# Substitutions in a minibinder against a bacterial DUF1934 domain-containing protein

Target sequence: MTSNAKDIQVQLVTEIRDTDRKETMEVNEAGQFFARGQTQVITFTEHPDEGDPVNTMITVKPGHVSIKRSGGIDMRQVFQPEVETENLYHHTYGDFHMKTYTEEMEFSSLDEAMGGRLFLHYQMTLNHEVTQDHRLTLTFEEESES

Starting sequence of the 74-residue minibinder: MEYERILERLIRLVEKYGLQNSPEVQMLLMIAEVLIRELRRADSPEEREELESAVEPVLPPLMEIIERAERRRQ

Modelled complex:
Amino acid sequence: MTSNAKDIQVQLVTEIRDTDRKETMEVNEAGQFFARGQTQVITFTEHPDEGDPVNTMITVKPGHVSIKRSGGIDMRQVFQPEVETENLYHHTYGDFHMKTYTEEMEFSSLDEAMGGRLFLHYQMTLNHEVTQDHRLTLTFEEESES
Amino acid sequence: MEYERILERLIRLVEKYGLQNSPEVQMLLMIAEVLIRELRRADSPEEREELESAVEPVLPPLMEIIERAERRRQ
Repeated sequence: MTSNAKDIQVQLVTEIRDTDRKETMEVNEAGQFFARGQTQVITFTEHPDEGDPVNTMITVKPGHVSIKRSGGIDMRQVFQPEVETENLYHHTYGDFHMKTYTEEMEFSSLDEAMGGRLFLHYQMTLNHEVTQDHRLTLTFEEESES
Repeated sequence: MEYERILERLIRLVEKYGLQNSPEVQMLLMIAEVLIRELRRADSPEEREELESAVEPVLPPLMEIIERAERRRQ
């Protein structure tokens, strides 16, 4: 399929804070960026040492971001500024319904996908008492040799 | 509490076998951590039972991934 997609290098850093713990996860992968109208899409595939590859698709629209992961995990997250949304993680042993409250959402990209940044700050919970603080930063840059 | 000890052991094994960047492992650990902390705060037998039922399906998949990684490193 001929595509308007641009080859990019993606760095995704997620910082998670619980009561007593802070964890940082980092993904660095080649991926694709394309845009149609006011919608921008970033895709990449993670290749963990253990487990199946994970295909990630991030769709950015005005006031709305979705992150879909499939393959090694199966989940979808939706982010809207200052709104509580429901997110679903599908596992063979069961579905986990999570709630996300998005405190801050920023997206910027340079013309023609030269590079860009997505920042999400949100609270995640499985019920009403315990929350995890998440700070997700994705940066991408166009690859010069594709 | 037994679940907290199980979680601590799972975290150590994930580190031992270099599974920190596995998306599946990270997702399952995140869910387990949240649920187990909610168990610590549970106020009623009904809430506790619901939370234990939510935790139970998360732990075996984590243990299976760790065991598979252990076998590959032997």

The site on the DUF1934 protein consists of strands and adjoining loops. The binder's helix 2 lies across a nonpolar patch that includes target Y89, F96, M98, M124 and L126, while helix 3 reaches target Y93 and E50. Charged target residues, including D18, R21 and E129, border the patch.

All structures and outcomes here are model predictions, untested by experiment. Each round is compared with the parent sequence, the best design up to that point.

## Round 1: M30V

M30V is predicted to improve affinity greatly. In helix 2, methionine packs against target M124 and Q132, whereas valine touches Q132 and H134. Binder V34 also gains contacts with target M98 and T125, although binder M27 loses M98. The shorter, branched side chain may let the helix settle better against the strands. M30V enters the parent sequence.

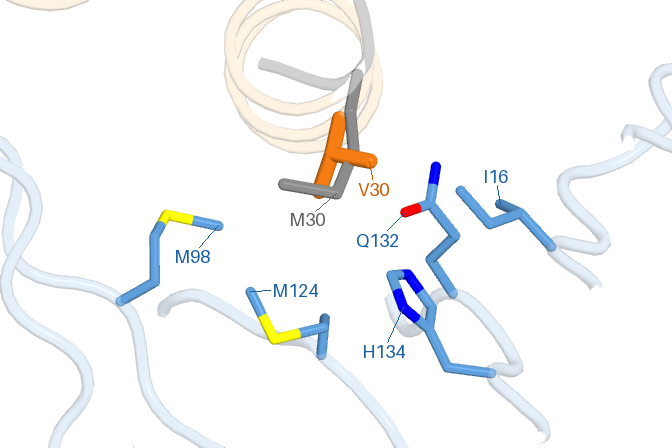
M30V near target M124, Q132 and H134, with the old side chain gray, the new one orange and target residues blue. Each close-up shows one of several predicted models, with close polar atoms joined by dashes; some don't hold up in repeat predictions, and the text doesn't count them.

## Round 2: I11R

Under I11R, the modelled interface becomes weaker. Isoleucine in helix 1 rests against target R21. Arginine keeps that contact but brings two positive charges together with no compensating salt bridge, which plausibly explains the loss. I11 stays.

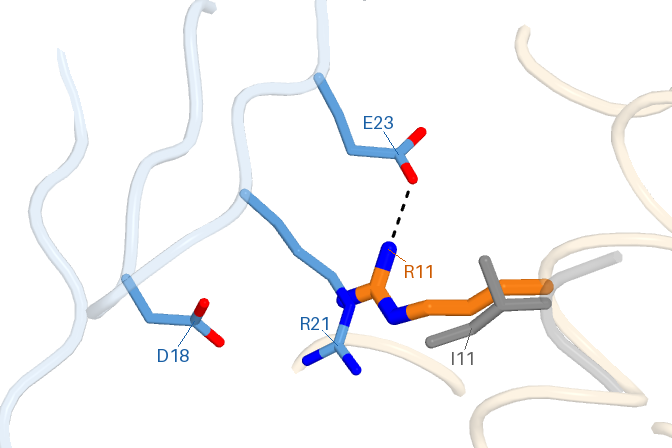
I11R beside target D18, R21 and E23.

## Round 3: N21D

N21D likely disfavors complex formation to a large degree. The binder's loop asparagine hydrogen-bonds to the backbone of target E26, but the aspartate variant yields no reliable pose, so its contacts are unknown. Replacing a neutral hydrogen-bond donor with a negative charge may be costly in this acidic region. N21 stays.

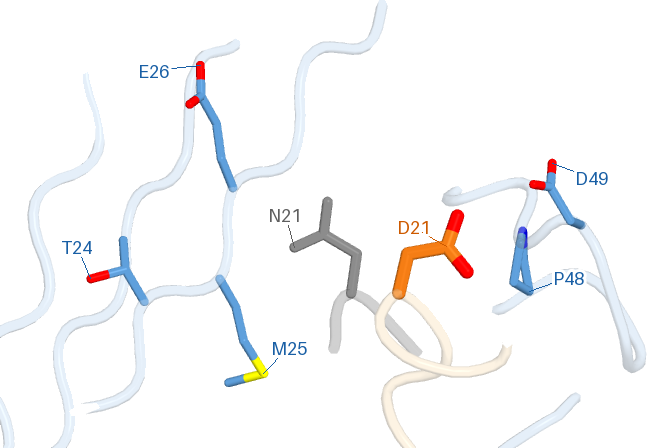
N21D with target T24, M25 and E26.

## Round 4: I65Q

I65Q sharply weakens predicted affinity. Isoleucine in helix 3 only grazes target E50, and glutamine makes no consistent target contact. Elsewhere, binder I11, L19 and V30 lose contacts with target R21, E50 and Q132, respectively. The direct contact is too slight to explain the result; a polar residue here may disturb the binder's own packing. The substitution is dropped.

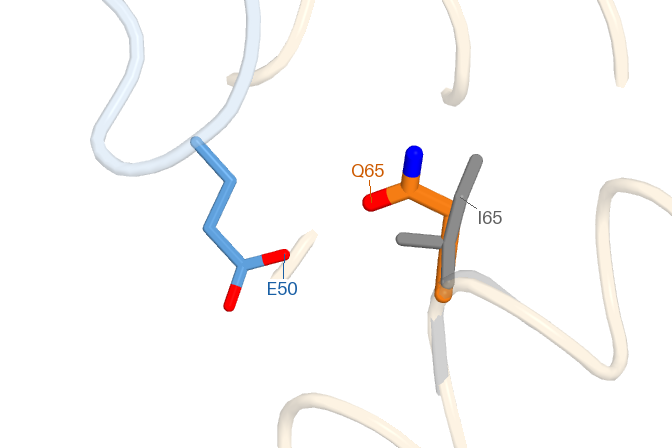
I65Q near target E50.

## Round 5: E24Q

With E24Q, the interface is expected to become weaker. Glutamate, early in helix 2, packs against target I73 and hydrogen-bonds to target H91. Glutamine touches target G72 and I73 but lacks that bond, suggesting that the carboxylate is the better partner for histidine in this pose. E24 stays.

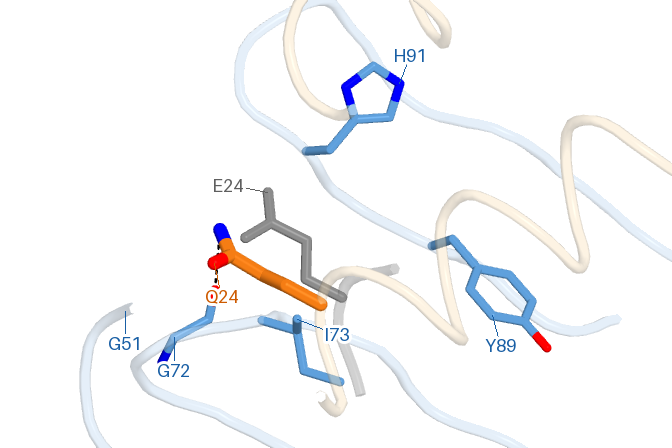
E24Q among target G72, I73 and H91.

## Round 6: E15R, E38M and I65F

Together, E15R, E38M and I65F likely favor complex formation. In helix 1, E15R turns a like-charge pairing with target E23 into a salt bridge, although the arginine also lies against target R21. In helix 2, E38M gives up a hydrogen bond to target N127 and packing on L126 and V130, but replaces a like-charge approach to target E129 with a packing contact. In helix 3, F65 packs against target E50 and G51, which isoleucine scarcely reaches.

The pose shifts: binder S22 and E24 now hydrogen-bond to the backbone of target E50 and D52, respectively, and E24 leaves target H91. Relieved repulsion and added packing may both contribute, but no single substitution can be credited. All three enter the parent sequence.

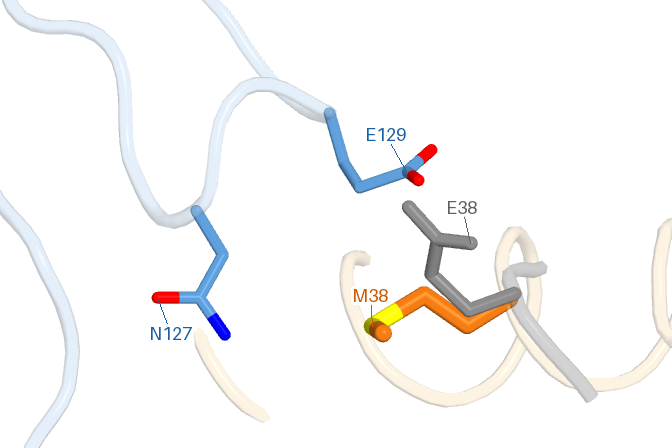
E38M near target N127 and E129, with the old binder superimposed on the new pose.

## Round 7: R15N

R15N lowers computed affinity. Asparagine hydrogen-bonds to target E23 but gives up arginine's salt bridge to it and the packing against target R21. A long, positive side chain appears to suit this position despite the neighboring target arginine. R15 stays.

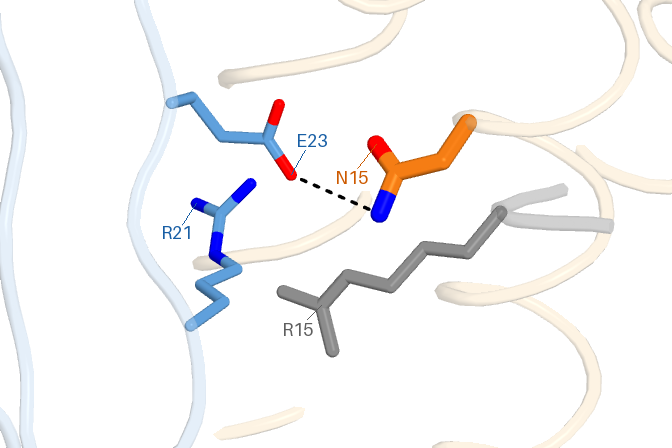
R15N beside target R21 and E23.

## Round 8: Q20W, N21F and E24A

Under Q20W, N21F and E24A, the predicted interface becomes much weaker. In the binder's loop, W20 packs against target E23, which glutamine only brushes, and F21 keeps asparagine's contact with target M25. A24 loses the hydrogen bond to the target D52 backbone and most of the contact with G72. That lost bond or the bulky loop residues could be responsible, but their effects cannot be separated. None is kept.

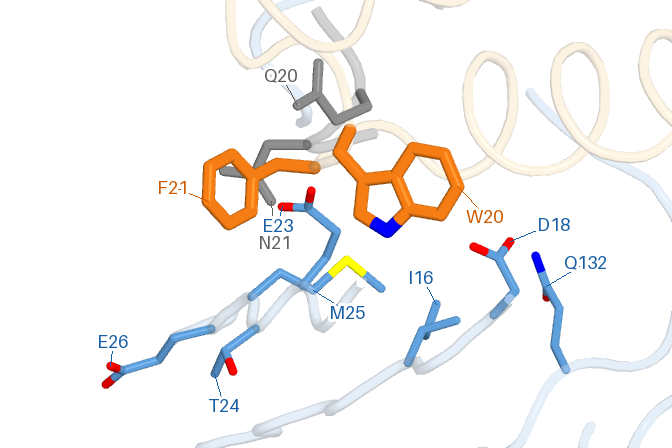
Q20W and N21F near target E23, T24, M25 and E26.

## Round 9: E33D

E33D likely disfavors complex formation. Both acids pack against target V130 from helix 2, and aspartate avoids glutamate's proximity to the negative target D18, so the local contacts do not explain the decline. Aspartate's lower helix propensity may matter, as may the loss of the hydrogen bond between binder Q26 and target E23. E33 stays.

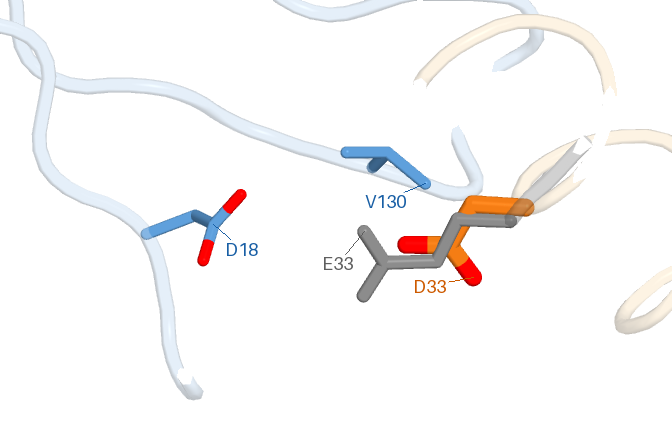
E33D with target D18 and V130.

## Round 10: P57G, F65L and R72Q

P57G, F65L and R72Q together reduce predicted affinity. All lie in helix 3. G57 trades proline's packing against target Y93 for a backbone hydrogen bond to it. L65 only skims target E50 and G51, and Q72 loses arginine's salt bridge to E50. A looser hold on this target loop is a plausible cause, though no substitution is isolated. None is kept.

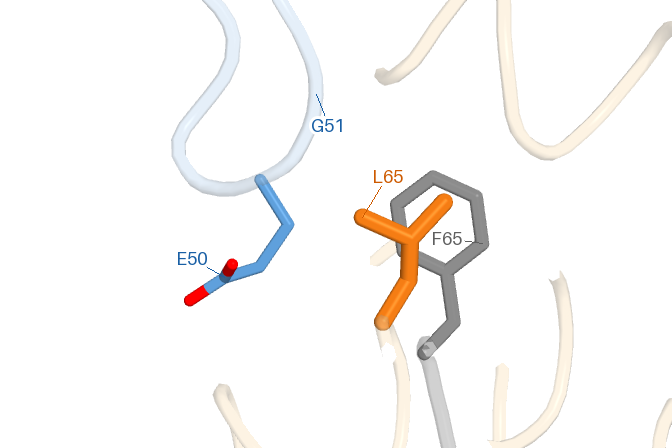
F65L beside target E50 and G51.

## Round 11: P23N, L28A and E33V

With P23N, L28A and E33V, the modelled interface becomes far weaker. In helix 2, proline packs against target P48, V54 and I73, whereas N23 touches only target R69. Binder position 28 has marginal contact with target H91 before and after, and V33 keeps the contact with target V130. Lost nonpolar packing at position 23 is a reasonable suspect, but the other two may contribute. All three are dropped.

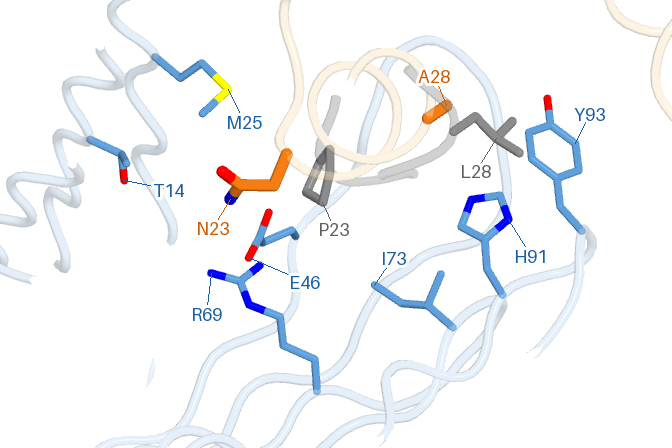
P23N and L28A among target R69, I73, H91 and Y93.

## Round 12: N21Q

N21Q likely leaves complex formation about unaffected. The loop asparagine packs against target M25 in this parent sequence, while glutamine hydrogen-bonds to the backbone of target T24. Given the aspartate result, a neutral amide seems to matter more than its exact length. N21 stays.

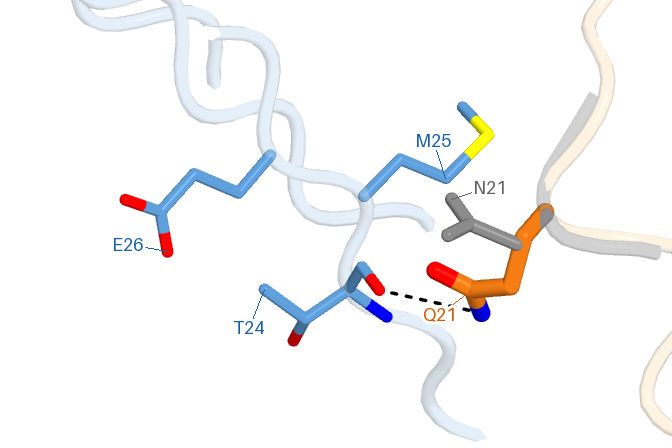
N21Q alongside target T24, M25 and E26.

## Round 13: Q20I, M27K and E33L

Q20I, M27K and E33L severely weaken predicted affinity, and no dependable pose emerges. In the parent sequence, Q20 lightly touches target E23 and M25, M27 packs against target I73, Y89 and M98, and E33 contacts target V130. Lysine would put a charge into methionine's nonpolar surroundings, a credible cause that this combination cannot confirm. None is kept.

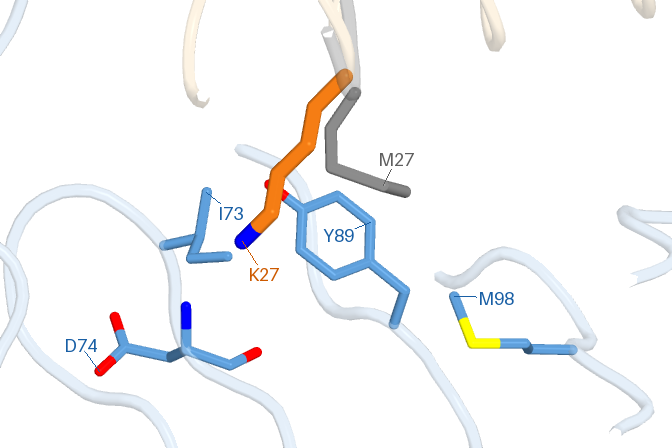
M27K near target I73, Y89 and M98, with the variant superimposed on the earlier design's pose.

## Round 14: L19D

Under L19D, the computed interface is neither clearly stronger nor weaker. The loop leucine packs against target E50. Aspartate adds hydrogen bonds to the backbone of target D49 and E50, but sits near the charge of D49, and binder R15 and Q26 lose their polar bonds to target E23. The gains and losses appear to cancel. L19 stays.

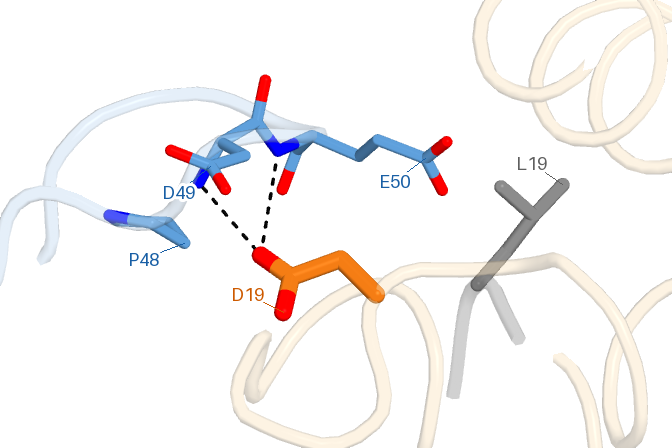
L19D beside target P48, D49 and E50.

## Round 15: P23I

P23I likely favors complex formation. At the start of helix 2, proline touches target P48, V54 and I73, while isoleucine keeps I73 and reaches M25, R69 and M75 instead of the other two. Binder Q20 and N21 also gain hydrogen bonds to target E23 and the E26 backbone, respectively. The larger nonpolar side chain seems to fill this pocket better. P23I enters the parent sequence.

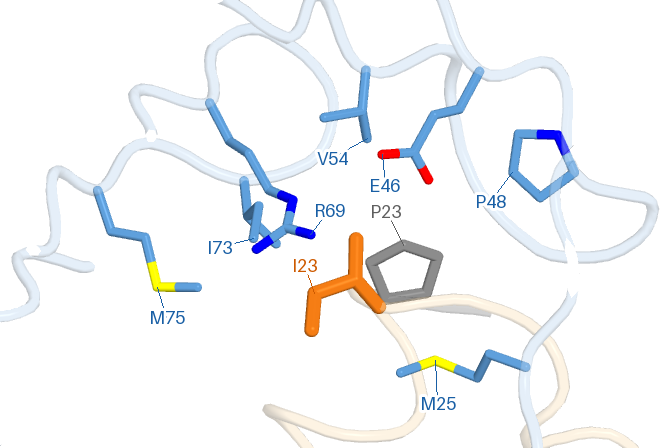
P23I among target M25, R69, I73 and M75.

## Round 16: Q26T

Q26T weakens predicted affinity. From helix 2, glutamine packs against target I16 and M25 and hydrogen-bonds to target E23. Threonine hardly reaches the first two and loses the bond, and the hydrogen bonds from binder Q20 and N21 also disappear. The position appears to need glutamine's reach. Q26 stays.

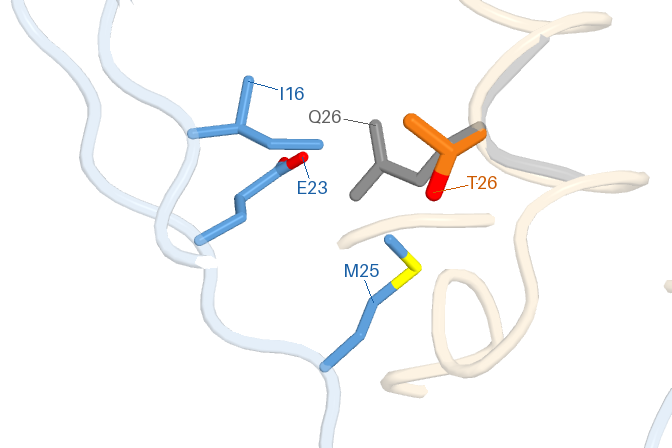
Q26T near target I16, E23 and M25.

## The final design

The best design comes from round 15 and carries E15R, P23I, M30V, E38M and I65F. It has a confidently modelled interface and is predicted to bind far better than the starting design.

Final sequence: MEYERILERLIRLVRKYGLQNSIEVQMLLVIAEVLIRMLRRADSPEEREELESAVEPVLPPLMEFIERAERRRQ

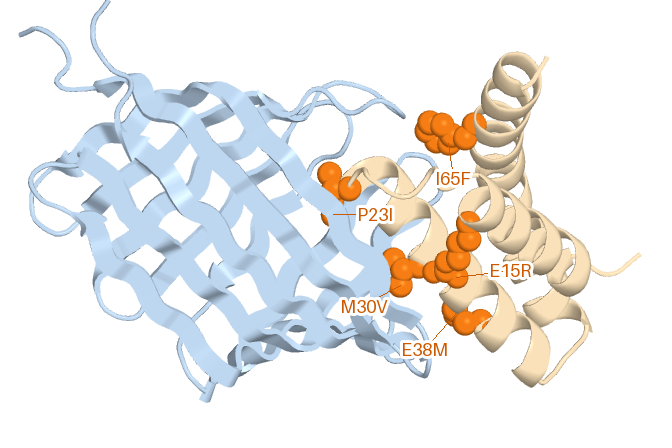
The final complex, with the target pale blue, the binder pale orange and side chains that differ from the start as orange spheres.

## What the target wants from a binder

The predictions favor a nonpolar face on helix 2. Binder I23 fills the pocket formed by target M25, R69, I73 and M75. Binder M27 and I31 cover target Y89, M98 and F96 between them, and binder V30 and V34 lie against target L126 and V130. The individually supported gains are isoleucine over proline at position 23 and valine over methionine at position 30.

Around this face, the predictions favor long polar side chains: binder R15 and Q26 toward target E23, and glutamate at binder positions 24 and 33. Binder position 21 accepts either neutral amide. Binder R41 and R72 form salt bridges with target E129 and E50, while M38 and F65 pack against the same two residues, although none of these four has a separately established benefit.

The modelled results argue against arginine at binder position 11, aspartate at 21, glutamine at 24 or 65, and shorter replacements at 15, 26 or 33. With less certainty, because they appear only in combinations, they also discourage a polar residue at 23 and a charge at 27.